# Tuning a minibinder against a Prevotella acetyltransferase

Our target was a GNAT-family acetyltransferase from Prevotella, possibly one domain of the full protein. The site combined an acidic loop, strands bearing aromatic side chains, and a helical stretch near the C-terminus where hydrophobic and basic residues mingled.

Target sequence: MMRIKKITAENVNNAELRNLYESSFPKEERIPYDELKYLLDVMPIDFVAYYDGDVFVGLTMVLNREDFSWGWYFAVKEELRGRGYGQQILTALKEKYADRKLVIDIESPKQTDCNNLEQRCRRYEFYKRNGFRDTQTAKSFEGIDYTILLLGEGTFTQMDYDNIIDDLRKFWKNIPKEDLK

We started from a 73-residue, three-helix binder: SSEASKRSLAKLEELEREFEKALKEAKTREEKLEVIEKYLPELLKLFDEAPIRADFHFYRVMKKMKKALLEVE

In silico complex, binder last:
């Protein structure tokens, strides 16, 4: 049975966790790990490490909003992929957020002129078999198309996406000066 | 992951280095404010349309600018 560990500002300084995070998410698409100690104290983030017995296998990070949760990061250790851990972690997420909408973005499998189409399609099918629906809400940035997937009742629209961005930008602008390092 | 996102981050890092150099070379409060006014729009624009996963770079710019403003007064 998978064991979970909540990561807080007090225990985020962990080499295994940092190594997975930094190897899984490109520098251009991630919050720098050193920023997480502060952000975990001041933002409604669920940062979770997953274990099989004593073996660290993966991590998730979810941003909780009043009306839905945004799945920010999800990674399984590369050498442990293909052993069902990704499915077990996603099952845990579905249970934890069962009473609300859970939303993620992925690189769009409809953008066929990319160099990772097979990987995009596998990721898309993984979420779809777990009940995620394609919202048809999309975002393009620097030649990459992203599509938004939703698990749970209701809808997710472009306005909902823009509201996340607006709220994040308000948060960034309002960081107290005494918290800046 | 994408080559375009790597280029945007590299451009951000280049502009940040130019900003830091110009700010260090500025001697007066007015000169420092001029440097901030010159660079802030360019830095913010790079990630203005970023997806959520890359939006942190907007904060990175805001943090750097806020620190620079505090050093002025």
């Amino acid at each position: 049975m998978m064991r979970i560990k909540k990561i807080t500002a007090e225990n985020v300084n962990n080499a295994e966790l940092r190594n997975l995070y930094e190897s899984s998410f490109p520098k251009e698409e991630r919050i720098p790990y050193d920023e997480l100690k502060y952000l975990l104290d001041v933002m409604p983030i669920d940062f979770v490490a997953y274990y099989d017995g004593d073996v660290f296998v993966g991590l998730t990070m979810v941003l909780n909003r009043e009306d839905f949760s945004w799945g920010w990061y999800f990674a399984v250790k590369e050498e442990l992929r293909g052993r069902g851990y990704g499915q077990q972690i996603l099952t845990a997420l579905k249970e934890k957020y069962a009473d609300r909408k859970l939303v993620i973005d992925i690189e769009s499998p409809k953008q066929t002129d990319c160099n990772n189409l097979e990987q995009r399609c596998r990721r898309y099918e993984f979420y779809k078999r777990n009940g995620f629906r394609d919202t048809q809400t999309a975002k393009s940035f620097e030649g990459i198309d992203y599509t938004i997937l939703l698990l749970g009742e209701g809808t997710f629209t472009q306005m909902d996406y823009d509201n996340i961005i607006d709220d994040l930008r308000k948060f960034w602008k309002n960081i107290p000066k005494e918290d800046l390092k | 992951s994408s080559e375009a996102s790597k280029r945007s981050l590299a451009k951000l890092e280049e502009l940040e280095r130019e900003f830091e150099k110009a700010l260090k070379e500025a001697k007066t409060r007015e000169e420092k404010l001029e440097v901030i006014e010159k660079y802030l729009p360019e830095l913010l624009k790079l990630f203005d349309e970023a997806p959520i996963r890359a939006d942190f770079h907007f904060y990175r710019v805001m943090k750097k600018m806020k620190k620079a403003l505090l050093e002025v007064e």

All structures and binding effects here were computed, and none was tested by experiment. Each mutant was built on, and compared with, the best design so far, called the reference.

## S1A and F58Y

The binder's Ser1 rested on target Pro26, and its Phe58 on target Arg169 and Lys173. With both changed, the mutant was predicted to bind worse. Ala1 found no stable partner, and Tyr58 kept only Arg169. Either loss could have mattered.

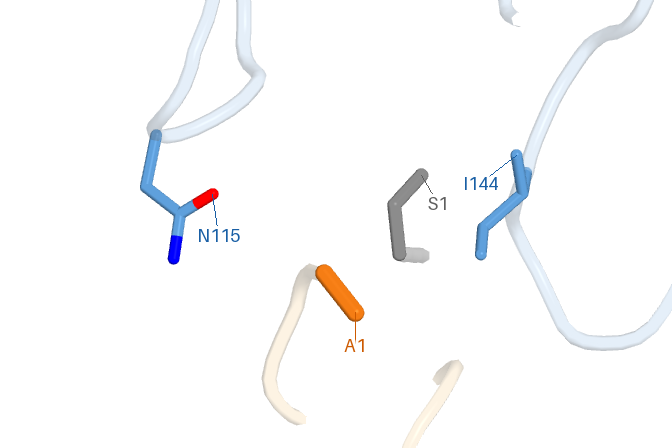
S1A near target Asn115 and Ile144, with the old binder overlaid on the new pose, the old side chain gray, the new one orange and target residues blue. The close-ups each come from a single predicted structure, whose polar contacts are dashed; the text follows the consensus of the predictions, so the two can differ.

## R53K and D55F

Binder Arg53 formed salt bridges with target Glu29 and Asp105, while binder Asp55 paired with target Arg169 and hydrogen-bonded to Trp172. The modelled interface deteriorated. The pose shifted, Lys53 kept only the Asp105 bridge, and Phe55 met target Leu168 and Trp172. Lysine offers fewer hydrogen bonds than arginine, but either change may have been responsible.

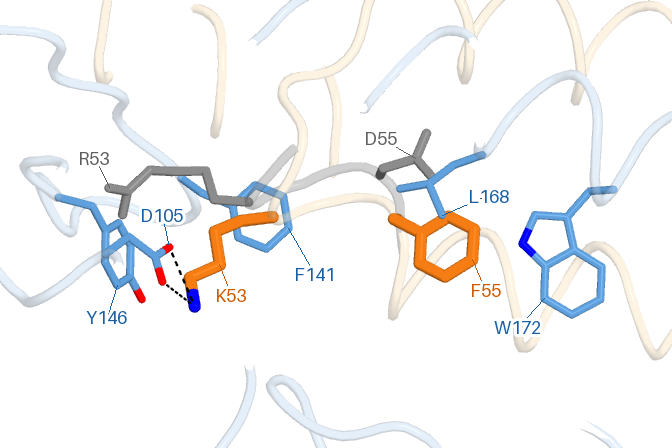
R53K and D55F with target Asp105, Phe141, Tyr146, Leu168 and Trp172, the old binder overlaid on the new pose.

## D55M

This mutant replaced only the binder's Asp55, the partner of target Ile165, Arg169 and Trp172. It was predicted to bind worse. Methionine lay against target Leu168, Arg169 and Trp172, but in this setting the packing apparently did not repay the lost salt bridge and hydrogen bond.

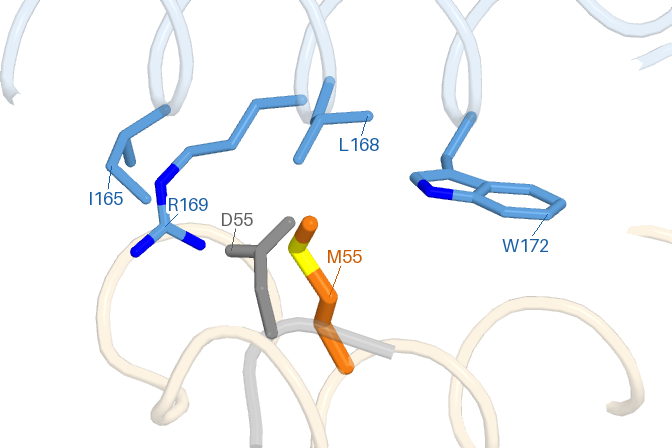
D55M among target Ile165, Leu168, Arg169 and Trp172.

## Y59M

Binder Tyr59 sat against target Trp172 and Ile175. With methionine there, the modelled interface deteriorated. Met59 kept Trp172 and reached target Glu35 and Leu39, but left Ile175. A broad ring probably covered this surface better than a flexible chain.

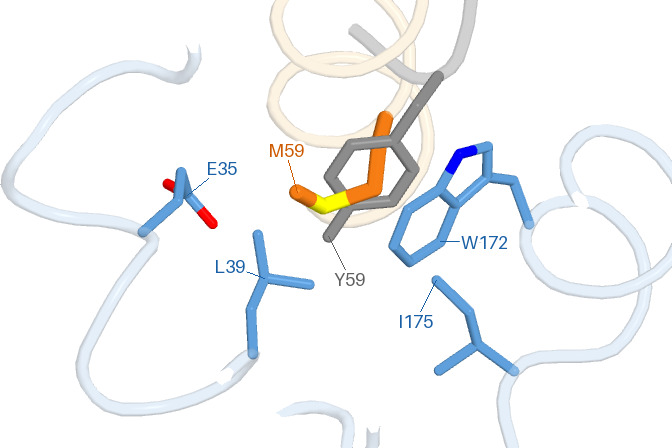
Y59M with target Glu35, Leu39, Trp172 and Ile175.

## E49Q and Y59K

Next, binder Glu49, salt-bridged to target Lys139, was changed along with Tyr59, the ring on target Trp172 and Ile175. Predicted binding was far worse, and no reliable pose emerged. Removing a charge pair and putting a charge on hydrophobic surface were both plausible causes.

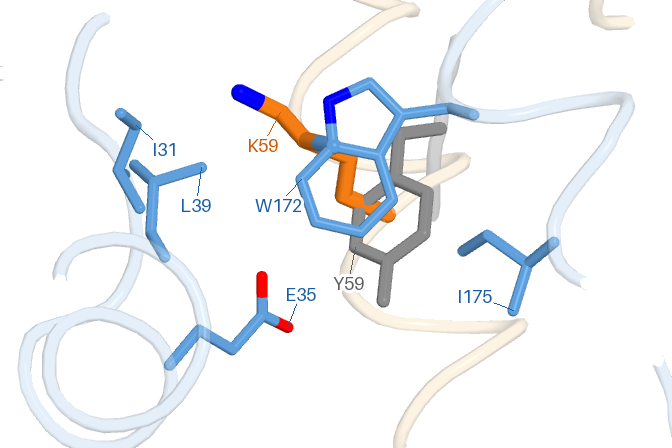
Y59K near target Ile31, Glu35, Leu39, Trp172 and Ile175.

## F47Y

The binder's Phe47 touched target Phe141, and its backbone hydrogen-bonded to target Arg169. Adding one hydroxyl made the modelled interface deteriorate sharply. The model could not place this mutant with confidence, so there were no contacts to explain why.

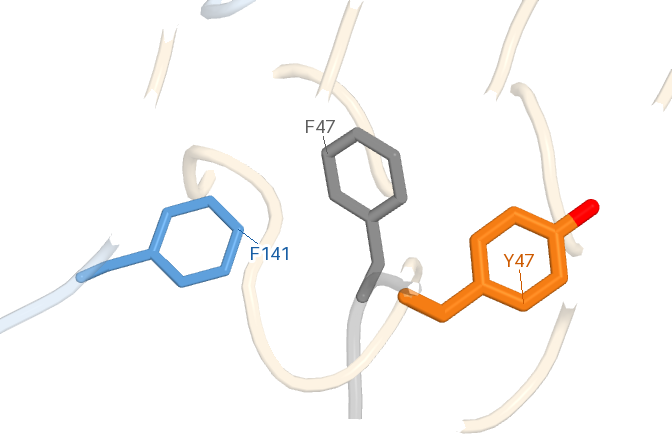
F47Y beside target Phe141, with the mutant overlaid on the earlier design's pose.

## S5N

Binder Ser5 lay against Glu28 in the target's acidic loop. The asparagine mutant was predicted to bind worse. Asn5 gained a hydrogen bond to target Glu29, yet binder Ser2 left target Ile144 and binder Ser8 lost its bond to target Glu142. The larger side chain may have nudged the first helix aside.

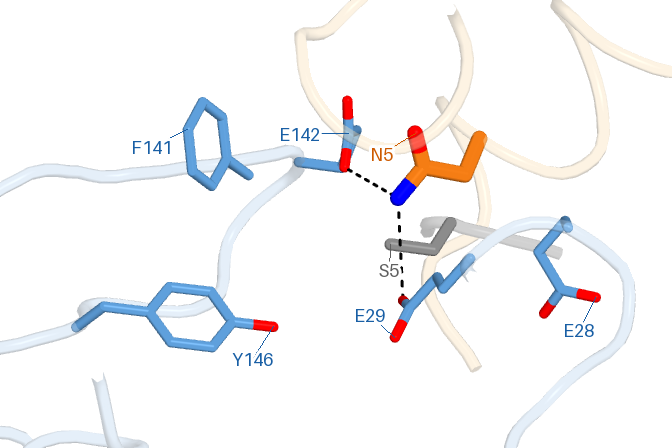
S5N with target Glu28, Glu29, Phe141, Glu142 and Tyr146.

## L44Y

Leu44, in the binder's second helix, had no lasting contact with the target. With tyrosine, the modelled interface improved greatly, and this mutant became the reference. Tyr44 leaned on target Lys173, whose long, charge-tipped side chain suits an aromatic face. The pose also shifted, bringing binder Ser2 to target Glu29 and binder Ala4 to target Ile144, so the gain probably went beyond one contact.

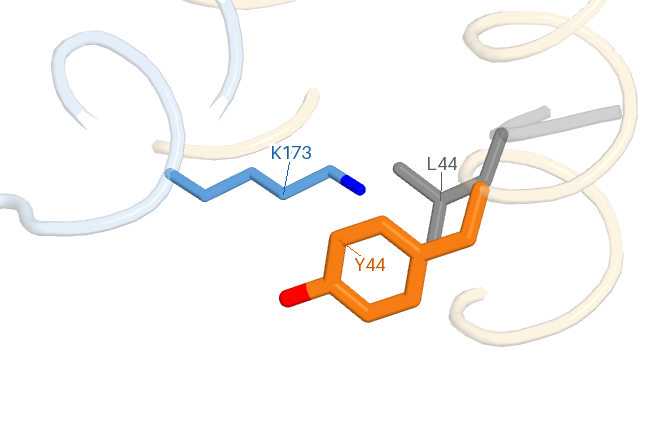
L44Y beside target Lys173.

## F47L and F56Y

In the new reference, binder Phe47 lay against target Arg169, Trp172 and Lys173, and binder Phe56 against target Ile31, Pro32, Glu35, Leu39 and Trp172. The double mutant was predicted to bind far worse. Leu47 packed only on Lys173, while Tyr56 moved to hydrogen-bond with target Trp72. This mutant alone could not tell the two effects apart.

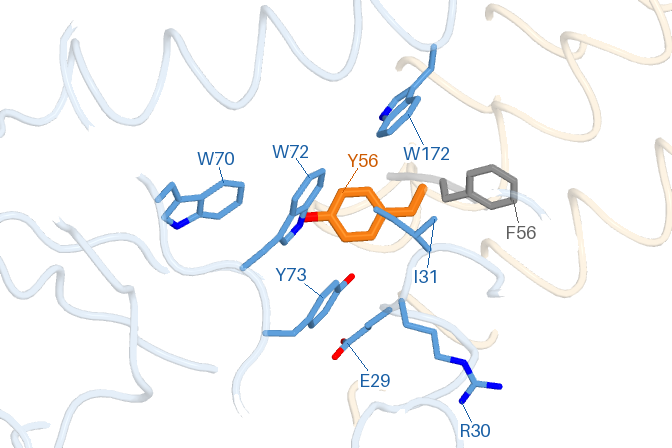
F56Y in the double mutant, with target Glu29, Arg30, Ile31, Trp70, Trp72, Tyr73 and Trp172.

## F56Y

Here binder Phe56 was changed by itself, in its pocket between target Ile31, Pro32, Glu35, Leu39 and Trp172. Predicted binding stayed about level, and the reference stood. Tyr56 kept those neighbors and added a hydrogen bond to Glu35. That pointed to F47L, alone or in combination, as the cause of the previous loss.

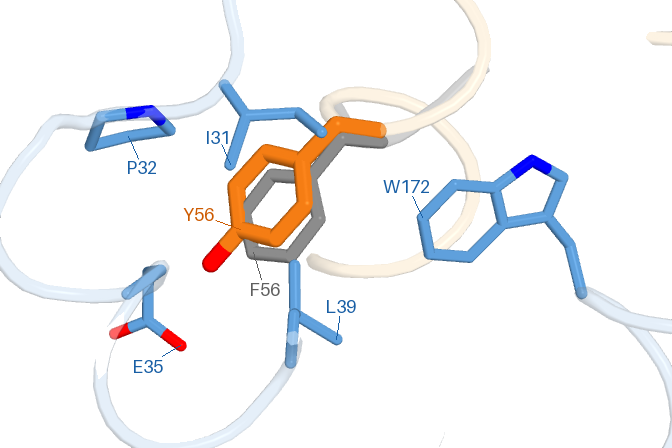
F56Y among target Ile31, Pro32, Glu35, Leu39 and Trp172.

## L9Y

The binder's Leu9 touched target Glu28. On replacing it with tyrosine, the modelled interface deteriorated badly. Tyr9 also reached target Lys27, but binder Ala4 lost target Ile144 and Tyr146, and binder Ser2 lost its packing on target Glu29. The extra bulk seemed to unseat the first helix.

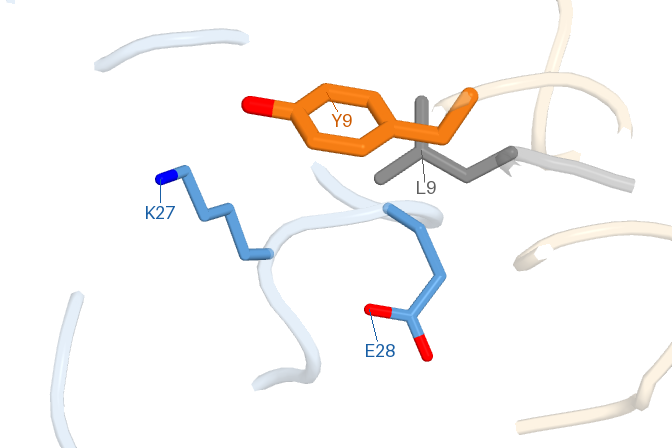
L9Y beside target Lys27 and Glu28.

## L9Y and D55M

This mutant changed both binder Leu9, on target Glu28, and binder Asp55, which touched target Trp172 and bridged to Arg169. It was predicted to bind worse. Tyr9 again met target Lys27 and Glu28, and Met55 packed against target Leu168 and Arg169. The drop was smaller than with L9Y alone, suggesting that methionine offset some of the cost.

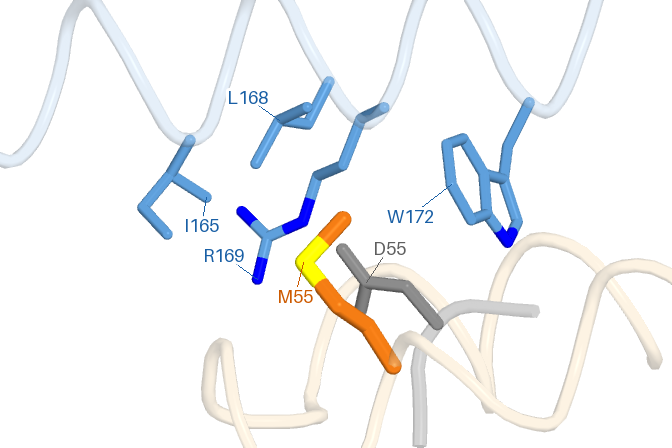
D55M in the double mutant, with target Ile165, Leu168, Arg169 and Trp172.

## F47D

We returned to binder Phe47, nestled against target Arg169, Trp172 and Lys173. The aspartate mutant was predicted to bind far worse. Asp47 only grazed the two basic residues and lost Trp172. An opposite charge was apparently no substitute for a ring that filled the space.

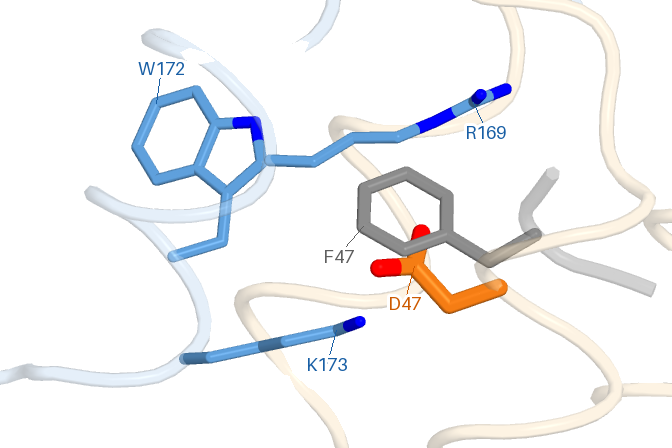
F47D with target Arg169, Trp172 and Lys173.

## I52P and F56Y

Ile52 opened the binder's third helix and touched target Trp70, Ile165 and Leu168, while binder Phe56 occupied the pocket by target Ile31 and Trp172. The modelled interface improved, and both changes entered the reference. Pro52 sat against target Trp70, Phe141 and Ile165, and Tyr56 kept most of the pocket. Since F56Y alone was neutral, proline probably drove the gain, though the pair may have cooperated. Proline fits well at the start of a helix and packs readily against aromatic rings.

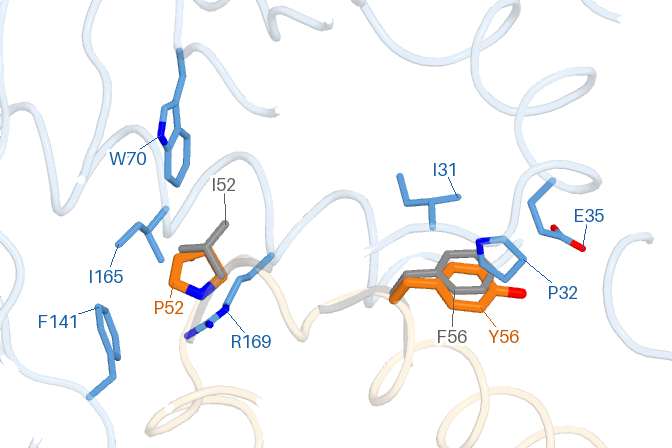
I52P and F56Y with target Ile31, Pro32, Glu35, Trp70, Phe141, Ile165 and Arg169.

## D55M

In this reference, binder Asp55 still bridged to target Arg169 and touched Trp172. The methionine mutant was predicted to bind better and became the reference. Met55 contacted target Leu168, Arg169 and Trp172, while binder Ser1 gained a hydrogen bond to target Glu107 and binder Arg53 packed against target Trp72.

Methionine had touched the same residues when it hurt the starting design, so its own contacts did not explain the reversal. Perhaps aspartate had less to offer in the shifted pose, where it had already lost its hydrogen bond to Trp172.

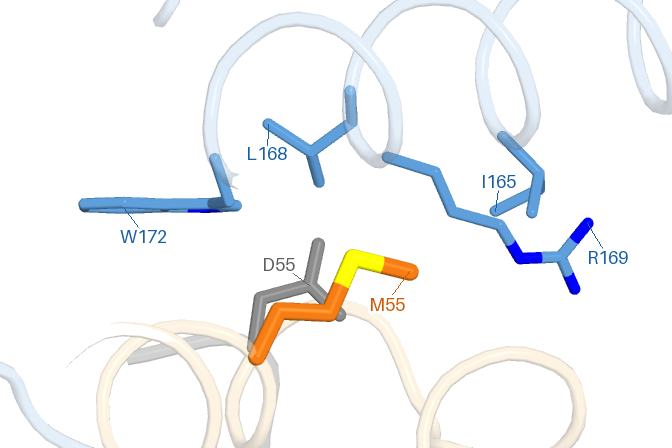
D55M with target Ile165, Leu168, Arg169 and Trp172.

## The resulting design

The best design overall carried L44Y, I52P, D55M and F56Y. It was predicted to bind far better than the start, with a confidently modelled interface.

Final sequence: SSEASKRSLAKLEELEREFEKALKEAKTREEKLEVIEKYLPELYKLFDEAPPRAMYHFYRVMKKMKKALLEVE

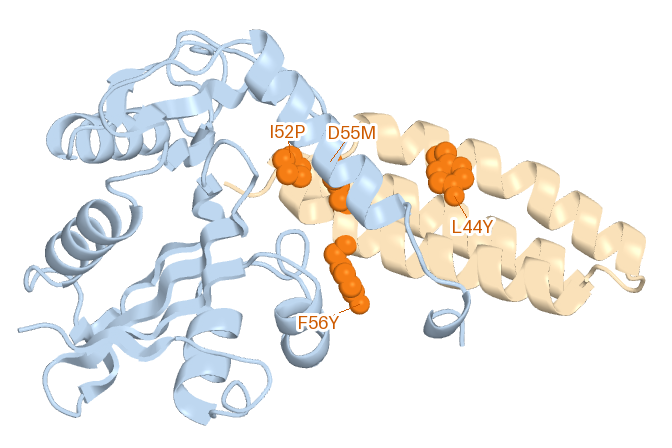
The final complex, with the target pale blue, the binder pale orange and the changed side chains as orange spheres.

## What this target wants from a binder

The predictions favored aromatic and hydrophobic coverage of the target helix bearing Leu168, Arg169, Trp172 and Lys173. On the binder, that meant tyrosine at 44, phenylalanine at 47 and tyrosine at 59, with methionine at 55 helping only after the other changes were in place. They also favored proline at binder position 52, against target Trp70 and Phe141, alongside a ring at 56, where phenylalanine and tyrosine had fared alike. Binder Arg53 held its salt bridge to target Asp105 in the final model, though it was never varied alone.

The models argued against replacing binder Phe47, even with tyrosine, against giving up the ring at 59, and against larger side chains at 5 and 9 beside the target's acidic loop. A new local contact was often accompanied by losses elsewhere, so the favored changes were those that suited the whole pose.